# Side-chain replacements in a nanobody against a nuclear transport factor 2 family protein

The target is a nuclear transport factor 2 family protein from Sphingobacteriaceae: MDAAVTTYIDALNYGKIKGLSAVLDQDLKFTVSQGQTILNYNKTQMIESLKAQENIVQNCKTDYTMIESNPGQAIAKVTMKYDGFSKVNFVTLSNTSKGWKITNISSSYN

The starting nanobody, numbered sequentially along its chain, is: EVQLVESGGGLVQAGGSLRLSCVASGIITDSNFLAWYRQPPGNERDWVATIFKEYITYADSVKGRFTVSRDNAKNTLYLQMNSLEPEDTATYYCWDDFRLIWGQGTLVTVSS

This is the structural model for those sequences.
Amino acid sequence: MDAAVTTYIDALNYGKIKGLSAVLDQDLKFTVSQGQTILNYNKTQMIESLKAQENIVQNCKTDYTMIESNPGQAIAKVTMKYDGFSKVNFVTLSNTSKGWKITNISSSYN
Amino acid sequence: EVQLVESGGGLVQAGGSLRLSCVASGIITDSNFLAWYRQPPGNERDWVATIFKEYITYADSVKGRFTVSRDNAKNTLYLQMNSLEPEDTATYYCWDDFRLIWGQGTLVTVSS
């Protein structure tokens, strides 16, 4: 499960999208919240957005912590720290017959 | 569907100035994470500046020469570029991180 989170972080920080599709569930739900507004994206939309940023290095420091973990499910908090604010991503993972997959991502700005 | 449209690019001599605009077809607020990027000919797209609320950050190569501002009433992000150098030649793009969209770009050419 750490490998799936690391693959996602590499895509966020460095636009390294190789292997990203394999760690995302086919029915991925990606939600971004800003104030009282919510936008929803699917797996294809997320990958297309990240491809547009391929090899672009983000001006942030990223870390993560596992805030919940059991044999079938995990939640990671991935924090992208910019100068003065953060983008926080809650990443839900499920253990499937094809390995650990990211099923949900919920992002917000702090 | 929101779109971003950059304008204000053109040919300018070294030492000159240009002001780029990025007009959004939707509402922009202080809470939007907006950025400027540029892509020099034959190179990757590089980060230029970010604006989020009162936080504005610049790449070292443009610090002191470029200024980002935002006019929420006009749904417009600006990039004031002063003391332009030939190395600033690039297609300039705006980015809305919340909506995951790029503008189409505006070409800036700085001649020596």

All structures and binding effects described here come from computation, not from experiment.

## Phe98 to Asp

Q: Binder Phe98, in CDR3, lies against target Val32, Ser33, Gln34, Thr37, Leu39 and Tyr109, with backbone hydrogen bonds to Tyr41 and Tyr109. What happens when it becomes Asp?

A: The replacement is computed to be neutral, so the starting design remains the parent sequence. Asp98 touches target Gln34 and hydrogen bonds to Tyr41 and Tyr109. The ring's broad contact apparently adds little overall.

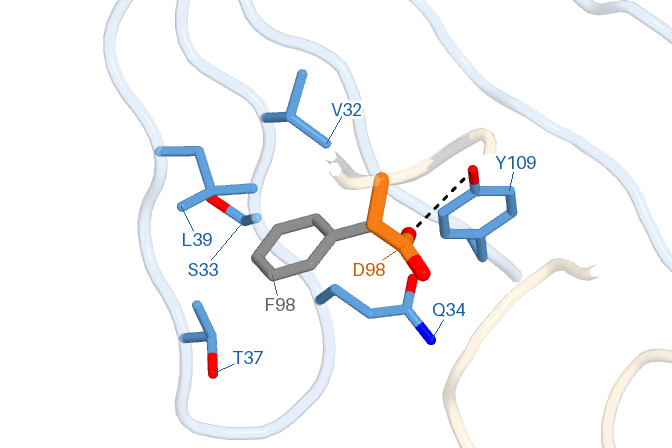
Phe98 to Asp, with the old side chain gray, the new one orange, and target residues including Gln34 and Tyr109 blue. Here and below, any dashes link polar atoms that lie close in one sampled model; a bond that most other predictions lack is treated as absent in the text.

## Phe52 to Leu

Q: In CDR2, binder Phe52 rests on target Phe85 and Tyr109. How does Leu fare there?

A: The computed effect is neutral, and Phe stays. Leu52 reaches only target Phe85, which binder Tyr55 stops touching. A smaller hydrophobic side chain seems adequate at this aromatic patch.

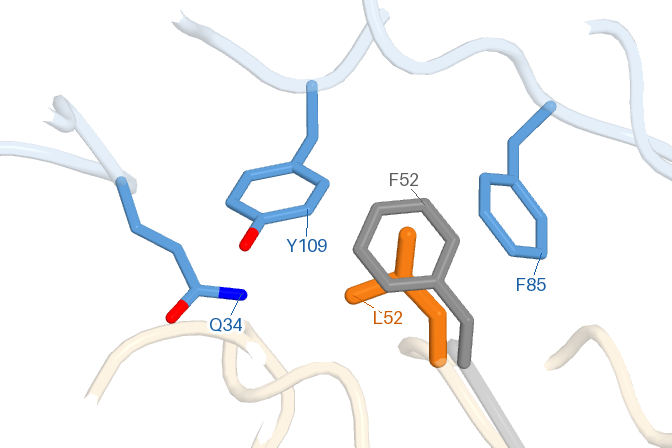
Phe52 to Leu, beside target Gln34, Phe85 and Tyr109.

## Ser31 to His and Asn32 to Val

Q: In the binder's CDR1, Ser31 touches target Gln34 and Asn32 hydrogen bonds to it. What if they become His and Val, respectively?

A: Together they are computed to make no real difference and are not kept. His31 contacts target Gln34 and adds a backbone hydrogen bond, while Val32 has no lasting contact. One bond may simply offset the other.

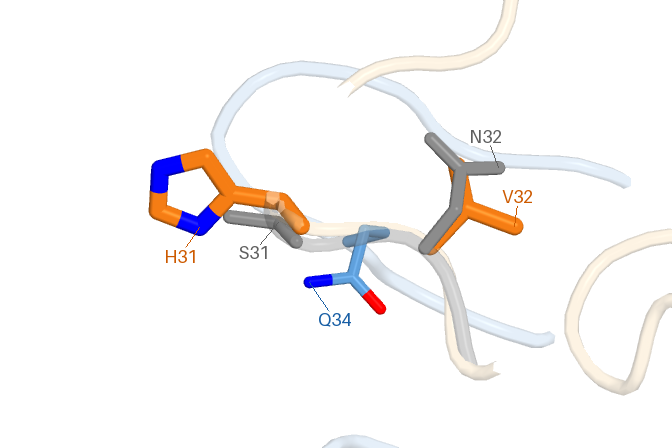
Ser31 to His and Asn32 to Val, near target Gln34.

## Asp97 to Phe

Q: Binder Asp97, in CDR3, forms a salt bridge with target Lys87 and both touches and hydrogen bonds to Tyr109. What does Phe do in its place?

A: It is computed to be strongly unfavorable. The variant cannot be placed reliably on the target, so its contacts are unknown. Losing the carboxylate that pairs with target Lys87 is a likely cause.

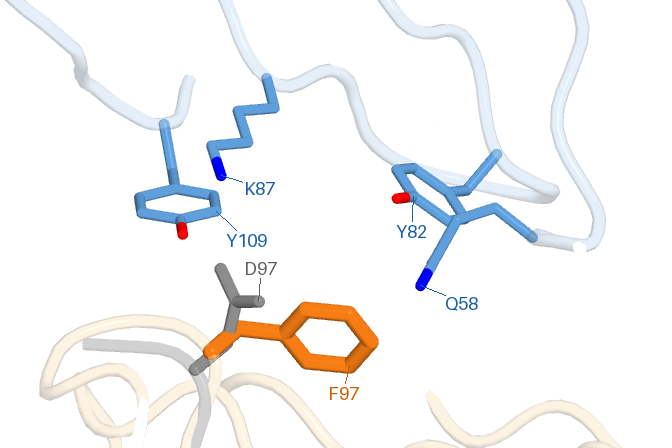
Asp97 to Phe, with target Gln58, Tyr82, Lys87 and Tyr109.

## Ser31 to Asp and Arg99 to Tyr

Q: Binder Ser31 touches target Gln34, and CDR3 Arg99 makes a backbone hydrogen bond to target Tyr41. What follows from changing Ser31 to Asp and Arg99 to Tyr?

A: The pair is computed to be favorable and enters the parent sequence. Asp31 adds a backbone hydrogen bond to target Gln34, and Tyr99 leans on target Leu39, although binder Phe98 loses its bond to target Tyr109. Covering the leucine or lowering the binder's positive charge could help, but neither replacement is tested alone.

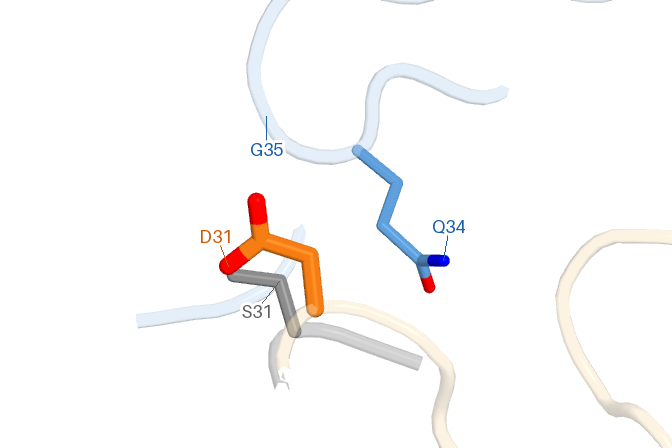
Ser31 to Asp, next to target Gln34 and Gly35.

## Phe52 to Pro and Asp97 to Tyr

Q: Binder Phe52 meets target Phe85 and Tyr109, while binder Asp97 bonds to target Lys87 and Tyr109. How does a variant with Pro52 and Tyr97 compare?

A: It is computed to be highly unfavorable. The binder shifts position, leaving Pro52 against target Gly84 and Tyr97 among target Tyr82, Phe85 and Tyr109. The new aromatic contacts probably cannot repay the lost salt bridge, though proline may share the blame.

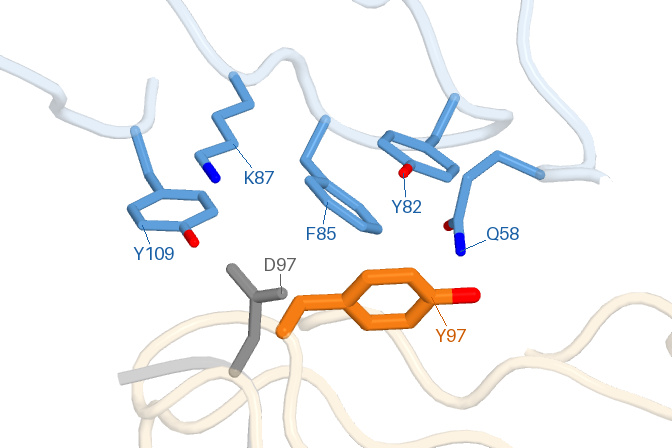
Asp97 to Tyr, among target Tyr82, Phe85, Lys87 and Tyr109.

## Leu100 to Met

Q: Binder Leu100, in CDR3, sits against target Tyr41 and Ser49. What is the effect of Met?

A: The computed effect is favorable, and Met100 is carried forward. It touches the same target residues, so its own contacts do not explain the gain. Elsewhere, binder Tyr55 gains a hydrogen bond to the backbone of target Gly84, and binder Phe98 trades its backbone bond from target Tyr41 to Tyr109. The flexible, unbranched methionine may fit more easily between the target's strand and helix.

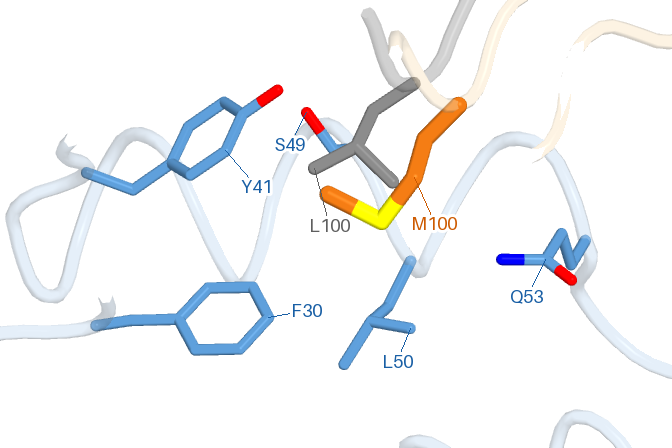
Leu100 to Met, with target Phe30, Tyr41, Ser49, Leu50 and Gln53.

## Phe52 to Pro and Tyr55 to His

Q: Binder Phe52 contacts target Phe85 and Tyr109; its CDR2 neighbor Tyr55 covers target Gly84 and Phe85 and bonds to the Gly84 backbone. What if they become Pro and His?

A: This variant is computed to be strongly unfavorable. Pro52 retains only target Phe85, and His55 merely grazes target Asp83. Removing both large rings likely loosens CDR2's hold.

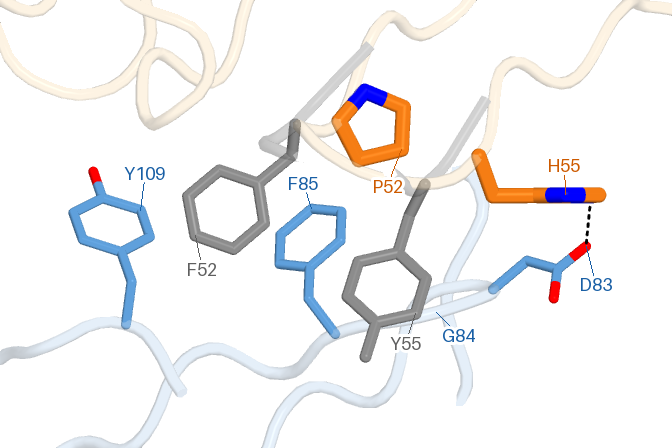
Tyr55 to His and Phe52 to Pro, beside target Asp83, Gly84, Phe85 and Tyr109.

## Asp31 to Glu and Phe52 to Pro

Q: Binder Asp31 now only brushes target Gln34 and Gly35, while binder Phe52 lies on target Phe85 and Tyr109. How do Glu31 and Pro52 fare?

A: They are computed to be very unfavorable. Glu31 makes a backbone hydrogen bond to target Gln34, but Pro52 misses target Tyr109, and binder Tyr55 loses its bond to target Gly84 and its contact with Phe85. Every Pro52 variant does badly, suggesting that proline distorts CDR2, although it never appears alone.

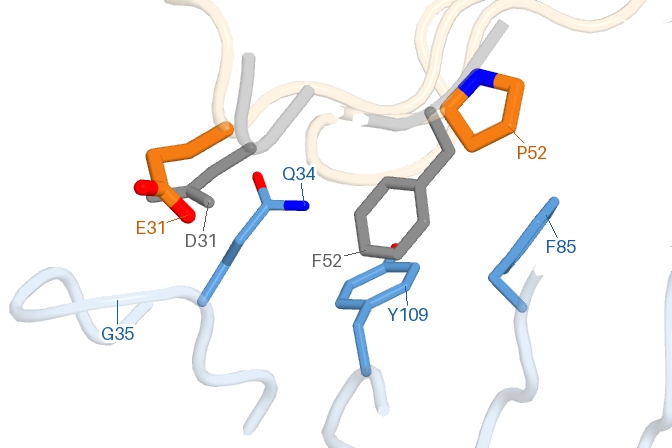
Phe52 to Pro and Asp31 to Glu, with target Gln34, Gly35, Phe85 and Tyr109.

## Phe33 to Tyr

Q: Binder Phe33, in CDR1, sits among target Tyr82, Phe85 and Tyr109. What does the added hydroxyl of Tyr do?

A: The replacement is computed to be strongly unfavorable. Tyr33 keeps the same partners, but binder Thr50 leaves target Phe85 and binder Phe98 loses its bond to target Tyr109. The contacts hardly explain so large a penalty; perhaps the aromatic cluster has no room or partner for a hydroxyl.

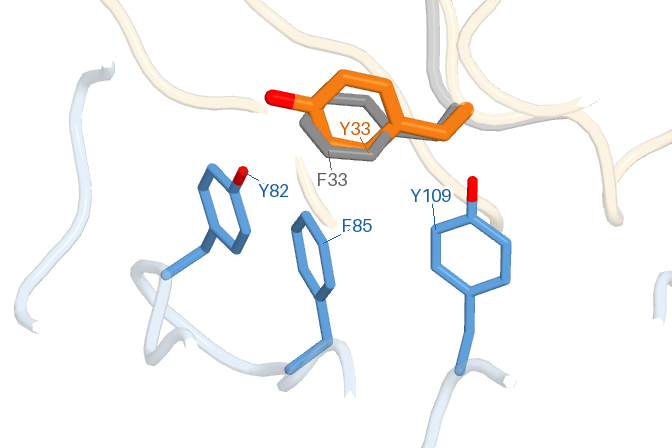
Phe33 to Tyr, among target Tyr82, Phe85 and Tyr109.

## Phe98 to Arg

Q: Binder Phe98 spans target Val32 through Gln34, Thr37 and Leu39, with a backbone bond to Tyr109. What happens with Arg?

A: The computed result is sharply unfavorable. Arg98 hydrogen bonds to target Thr37 and Tyr41 but gives up Val32, Ser33 and Tyr109, and binder Asp97 no longer rests against target Tyr109. A long, positive side chain may be unwelcome near target Lys87 and its salt bridge.

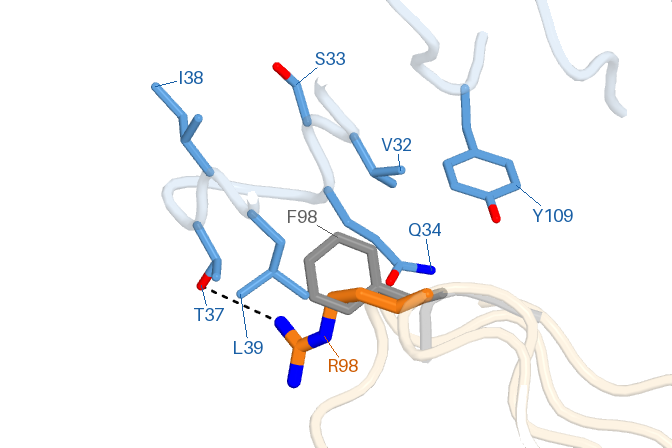
Phe98 to Arg, near target Val32, Gln34, Thr37, Leu39 and Tyr109.

## Tyr55 to Pro and Phe98 to Trp

Q: Binder Tyr55 contacts target Gly84 and Phe85, and binder Phe98 lies across the target surface from Val32 to Leu39. What comes of Pro55 with Trp98?

A: The combination is computed to be highly unfavorable. Trp98 spreads farther, reaching target Ile38, while Pro55 makes no stable contact. The cost could come from the lost CDR2 contact, excess bulk in CDR3, or both.

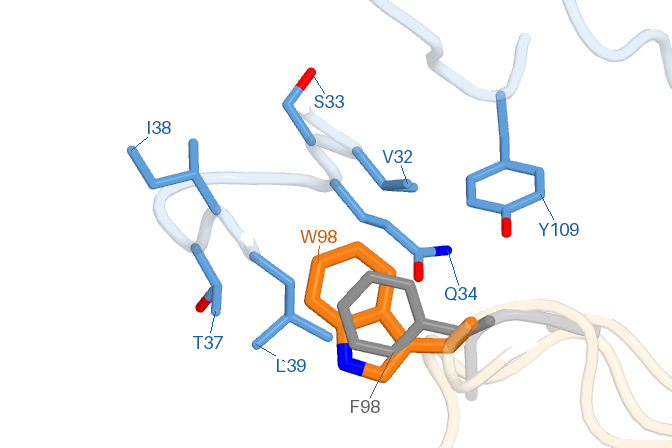
Phe98 to Trp, with target Val32, Gln34, Ile38, Leu39 and Tyr109.

## Asn32 to Tyr and Phe98 to Lys

Q: Binder Asn32 scarcely reaches target Gln34, while binder Phe98 covers that residue and target Val32, Ser33, Thr37 and Leu39. What if they become Tyr and Lys?

A: This pair is computed to be unfavorable. Tyr32 remains marginal. Lys98 hydrogen bonds to target Thr37 and makes backbone bonds to Tyr41 and Tyr109, but binder Tyr55 loses its bond to target Gly84. As with Arg98, positive charge is a plausible problem, though it is not isolated here.

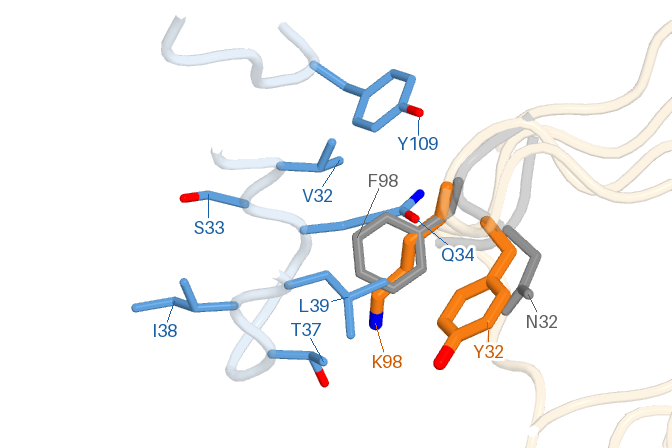
Phe98 to Lys and Asn32 to Tyr, near target Gln34, Thr37, Leu39 and Tyr109.

## Phe33 to Asp and Tyr55 to Arg

Q: Binder Phe33 meets target Tyr82, Phe85 and Tyr109, and binder Tyr55 meets target Gly84 and Phe85. How do Asp33 and Arg55 compare?

A: They are computed to be strongly unfavorable, and no trustworthy bound arrangement emerges. Charged side chains presumably substitute poorly for rings against this largely nonpolar surface.

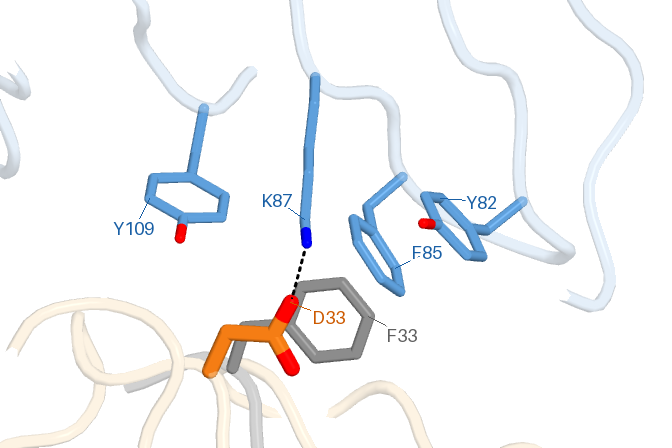
Phe33 to Asp, beside target Tyr82, Phe85, Lys87 and Tyr109.

## Phe52 to Tyr and Thr57 to Ser

Q: In the binder's CDR2, Phe52 touches target Phe85 and Tyr109, and Thr57 touches target Asp83. What do Tyr52 and Ser57 bring?

A: The variant is computed to be favorable and becomes the parent sequence. Tyr52 rests on target Phe85 and Ser57 stays against target Asp83, while binder Tyr55 loses its bond to target Gly84. No new contact accounts for the gain.

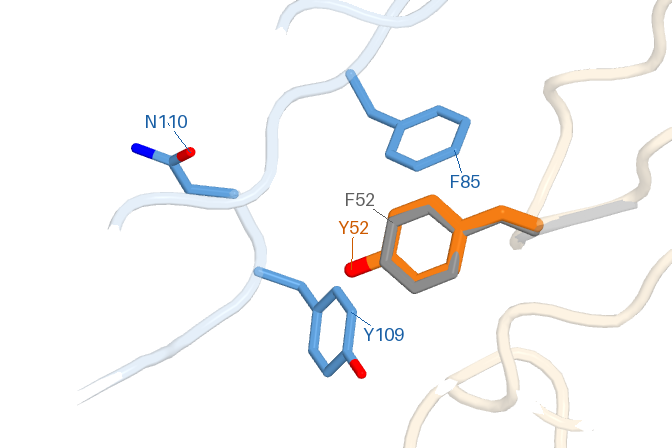
Phe52 to Tyr, with target Phe85, Tyr109 and Asn110.

## Phe98 to Gly

Q: Binder Phe98 still covers target Val32 through Gln34, Thr37 and Leu39, with a backbone bond to Tyr109. What happens with Gly?

A: Glycine is computed to be favorable and is kept. Gly98 makes backbone hydrogen bonds to both target Tyr41 and Tyr109. Binder Asp31 settles against target Gln34 and Gly35, and binder Met100 reaches target Phe30. The backbone seems to be what matters here, and removing the ring may let nearby residues seat better.

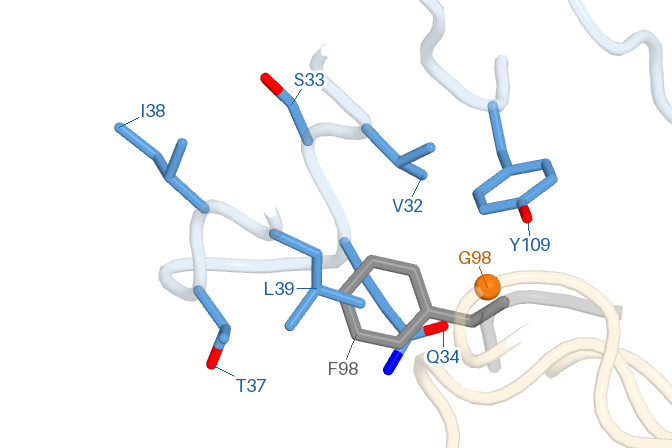
Phe98 to Gly, near target Val32, Gln34, Thr37, Leu39 and Tyr109.

## Trp95 to Lys and Asp96 to Gly

Q: In the binder's CDR3, Trp95 lies on Gln53 of a target helix, and Asp96 skims target Gln34. What if they become Lys and Gly?

A: The computed outcome is very unfavorable. Lys95 keeps target Gln53 and hydrogen bonds to Ser49, but Gly96 has no persistent partner, and binder Asp31, Thr50 and Ser57 each lose a contact. Losing the rigid ring, or making the loop more flexible, may unsettle the wider interface.

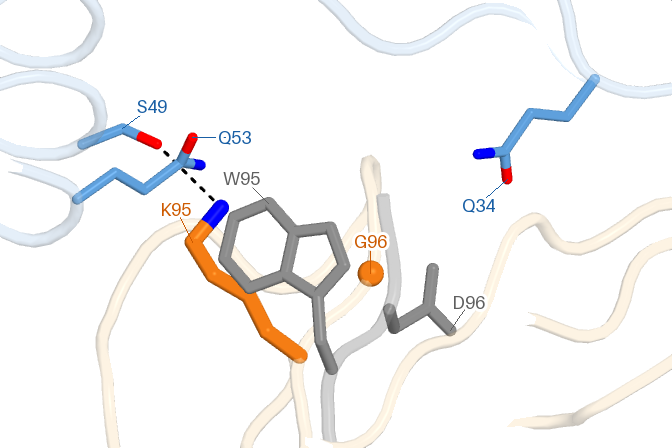
Trp95 to Lys and Asp96 to Gly, with target Gln34, Ser49 and Gln53.

## Gly98 to Asp and Tyr99 to Val

Q: Binder Gly98 makes backbone bonds to target Tyr41 and Tyr109, and binder Tyr99 leans on target Leu39. How do Asp98 and Val99 fare?

A: Together they are computed to be strongly unfavorable. Asp98 forms a salt bridge with target Lys87 and a hydrogen bond to Tyr109, while binder Asp97 loses its own bond to that tyrosine. Val99 only grazes target Gln34, Leu39 and Tyr41. Asp98 is neutral relative to Phe in the starting design, so the cost may reflect giving up glycine's advantage, the Tyr99 ring, or both.

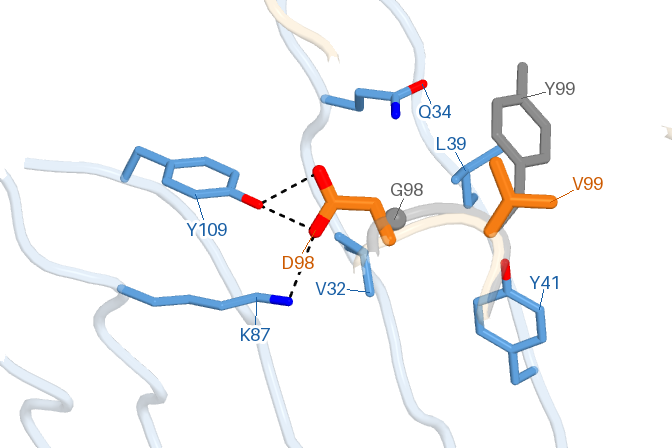
Gly98 to Asp and Tyr99 to Val, near target Leu39, Tyr41, Lys87 and Tyr109.

## Tyr52 to Phe

Q: Binder Tyr52 now touches target Phe85 and Tyr109. What does a return to Phe do?

A: It is computed to be neutral, and the parent sequence keeps Tyr. Phe52 has the same partners, so the hydroxyl appears dispensable. This hints that binder Ser57 contributes to the earlier paired gain, though the surrounding sequence now differs.

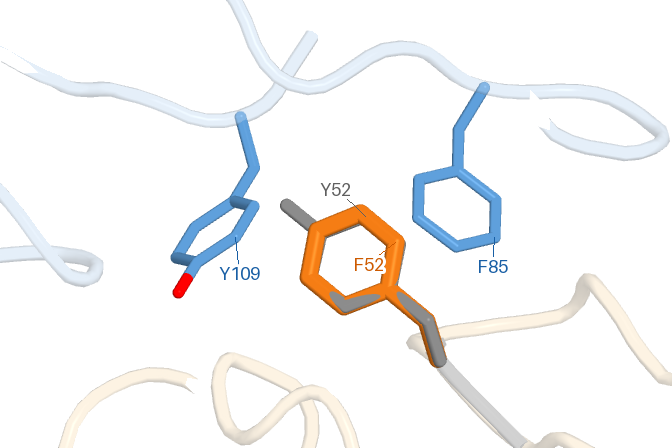
Tyr52 to Phe, beside target Phe85 and Tyr109.

## The resulting design

The best design carries Ser31 to Asp, Phe52 to Tyr, Thr57 to Ser, Phe98 to Gly, Arg99 to Tyr and Leu100 to Met. It is computed to be far more favorable than the start, with a confidently predicted interface.

Its sequence is: EVQLVESGGGLVQAGGSLRLSCVASGIITDDNFLAWYRQPPGNERDWVATIYKEYISYADSVKGRFTVSRDNAKNTLYLQMNSLEPEDTATYYCWDDGYMIWGQGTLVTVSS

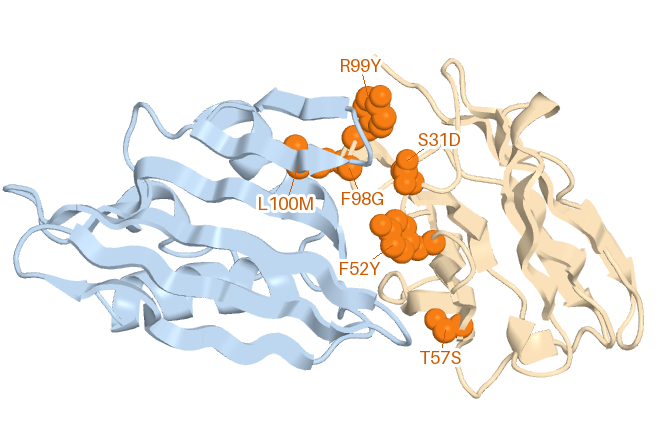
The whole final complex, with the target pale blue, the binder pale orange and the side chains that differ from the start as orange spheres.

## What this target wants from a binder

The predictions favor hydrophobic cover for the target's Tyr82, Phe85 and Tyr109 cluster. On the binder, that means Phe at 33, Phe or Tyr at 52 (Leu is tolerated), and probably Tyr at 55. They also favor keeping binder Asp97, which bonds to target Lys87 and Tyr109.

Further along CDR3, the preferred residues are Gly98 for its backbone hydrogen bonds and Met100 against target Phe30, Tyr41 and Ser49. Binder Asp31, Ser57, Trp95 and Tyr99 are supported only by paired replacements. Framework Tyr37, Arg45 and Trp102 contact target Ile56 but remain untested.

The predictions argue against a hydroxyl on binder Phe33, a ring in place of Asp97, a positive side chain at 98 and, less directly, charge at 33 or proline in CDR2. Extra contacts alone do not signal stronger predicted binding: position 98 does best with no side chain at all.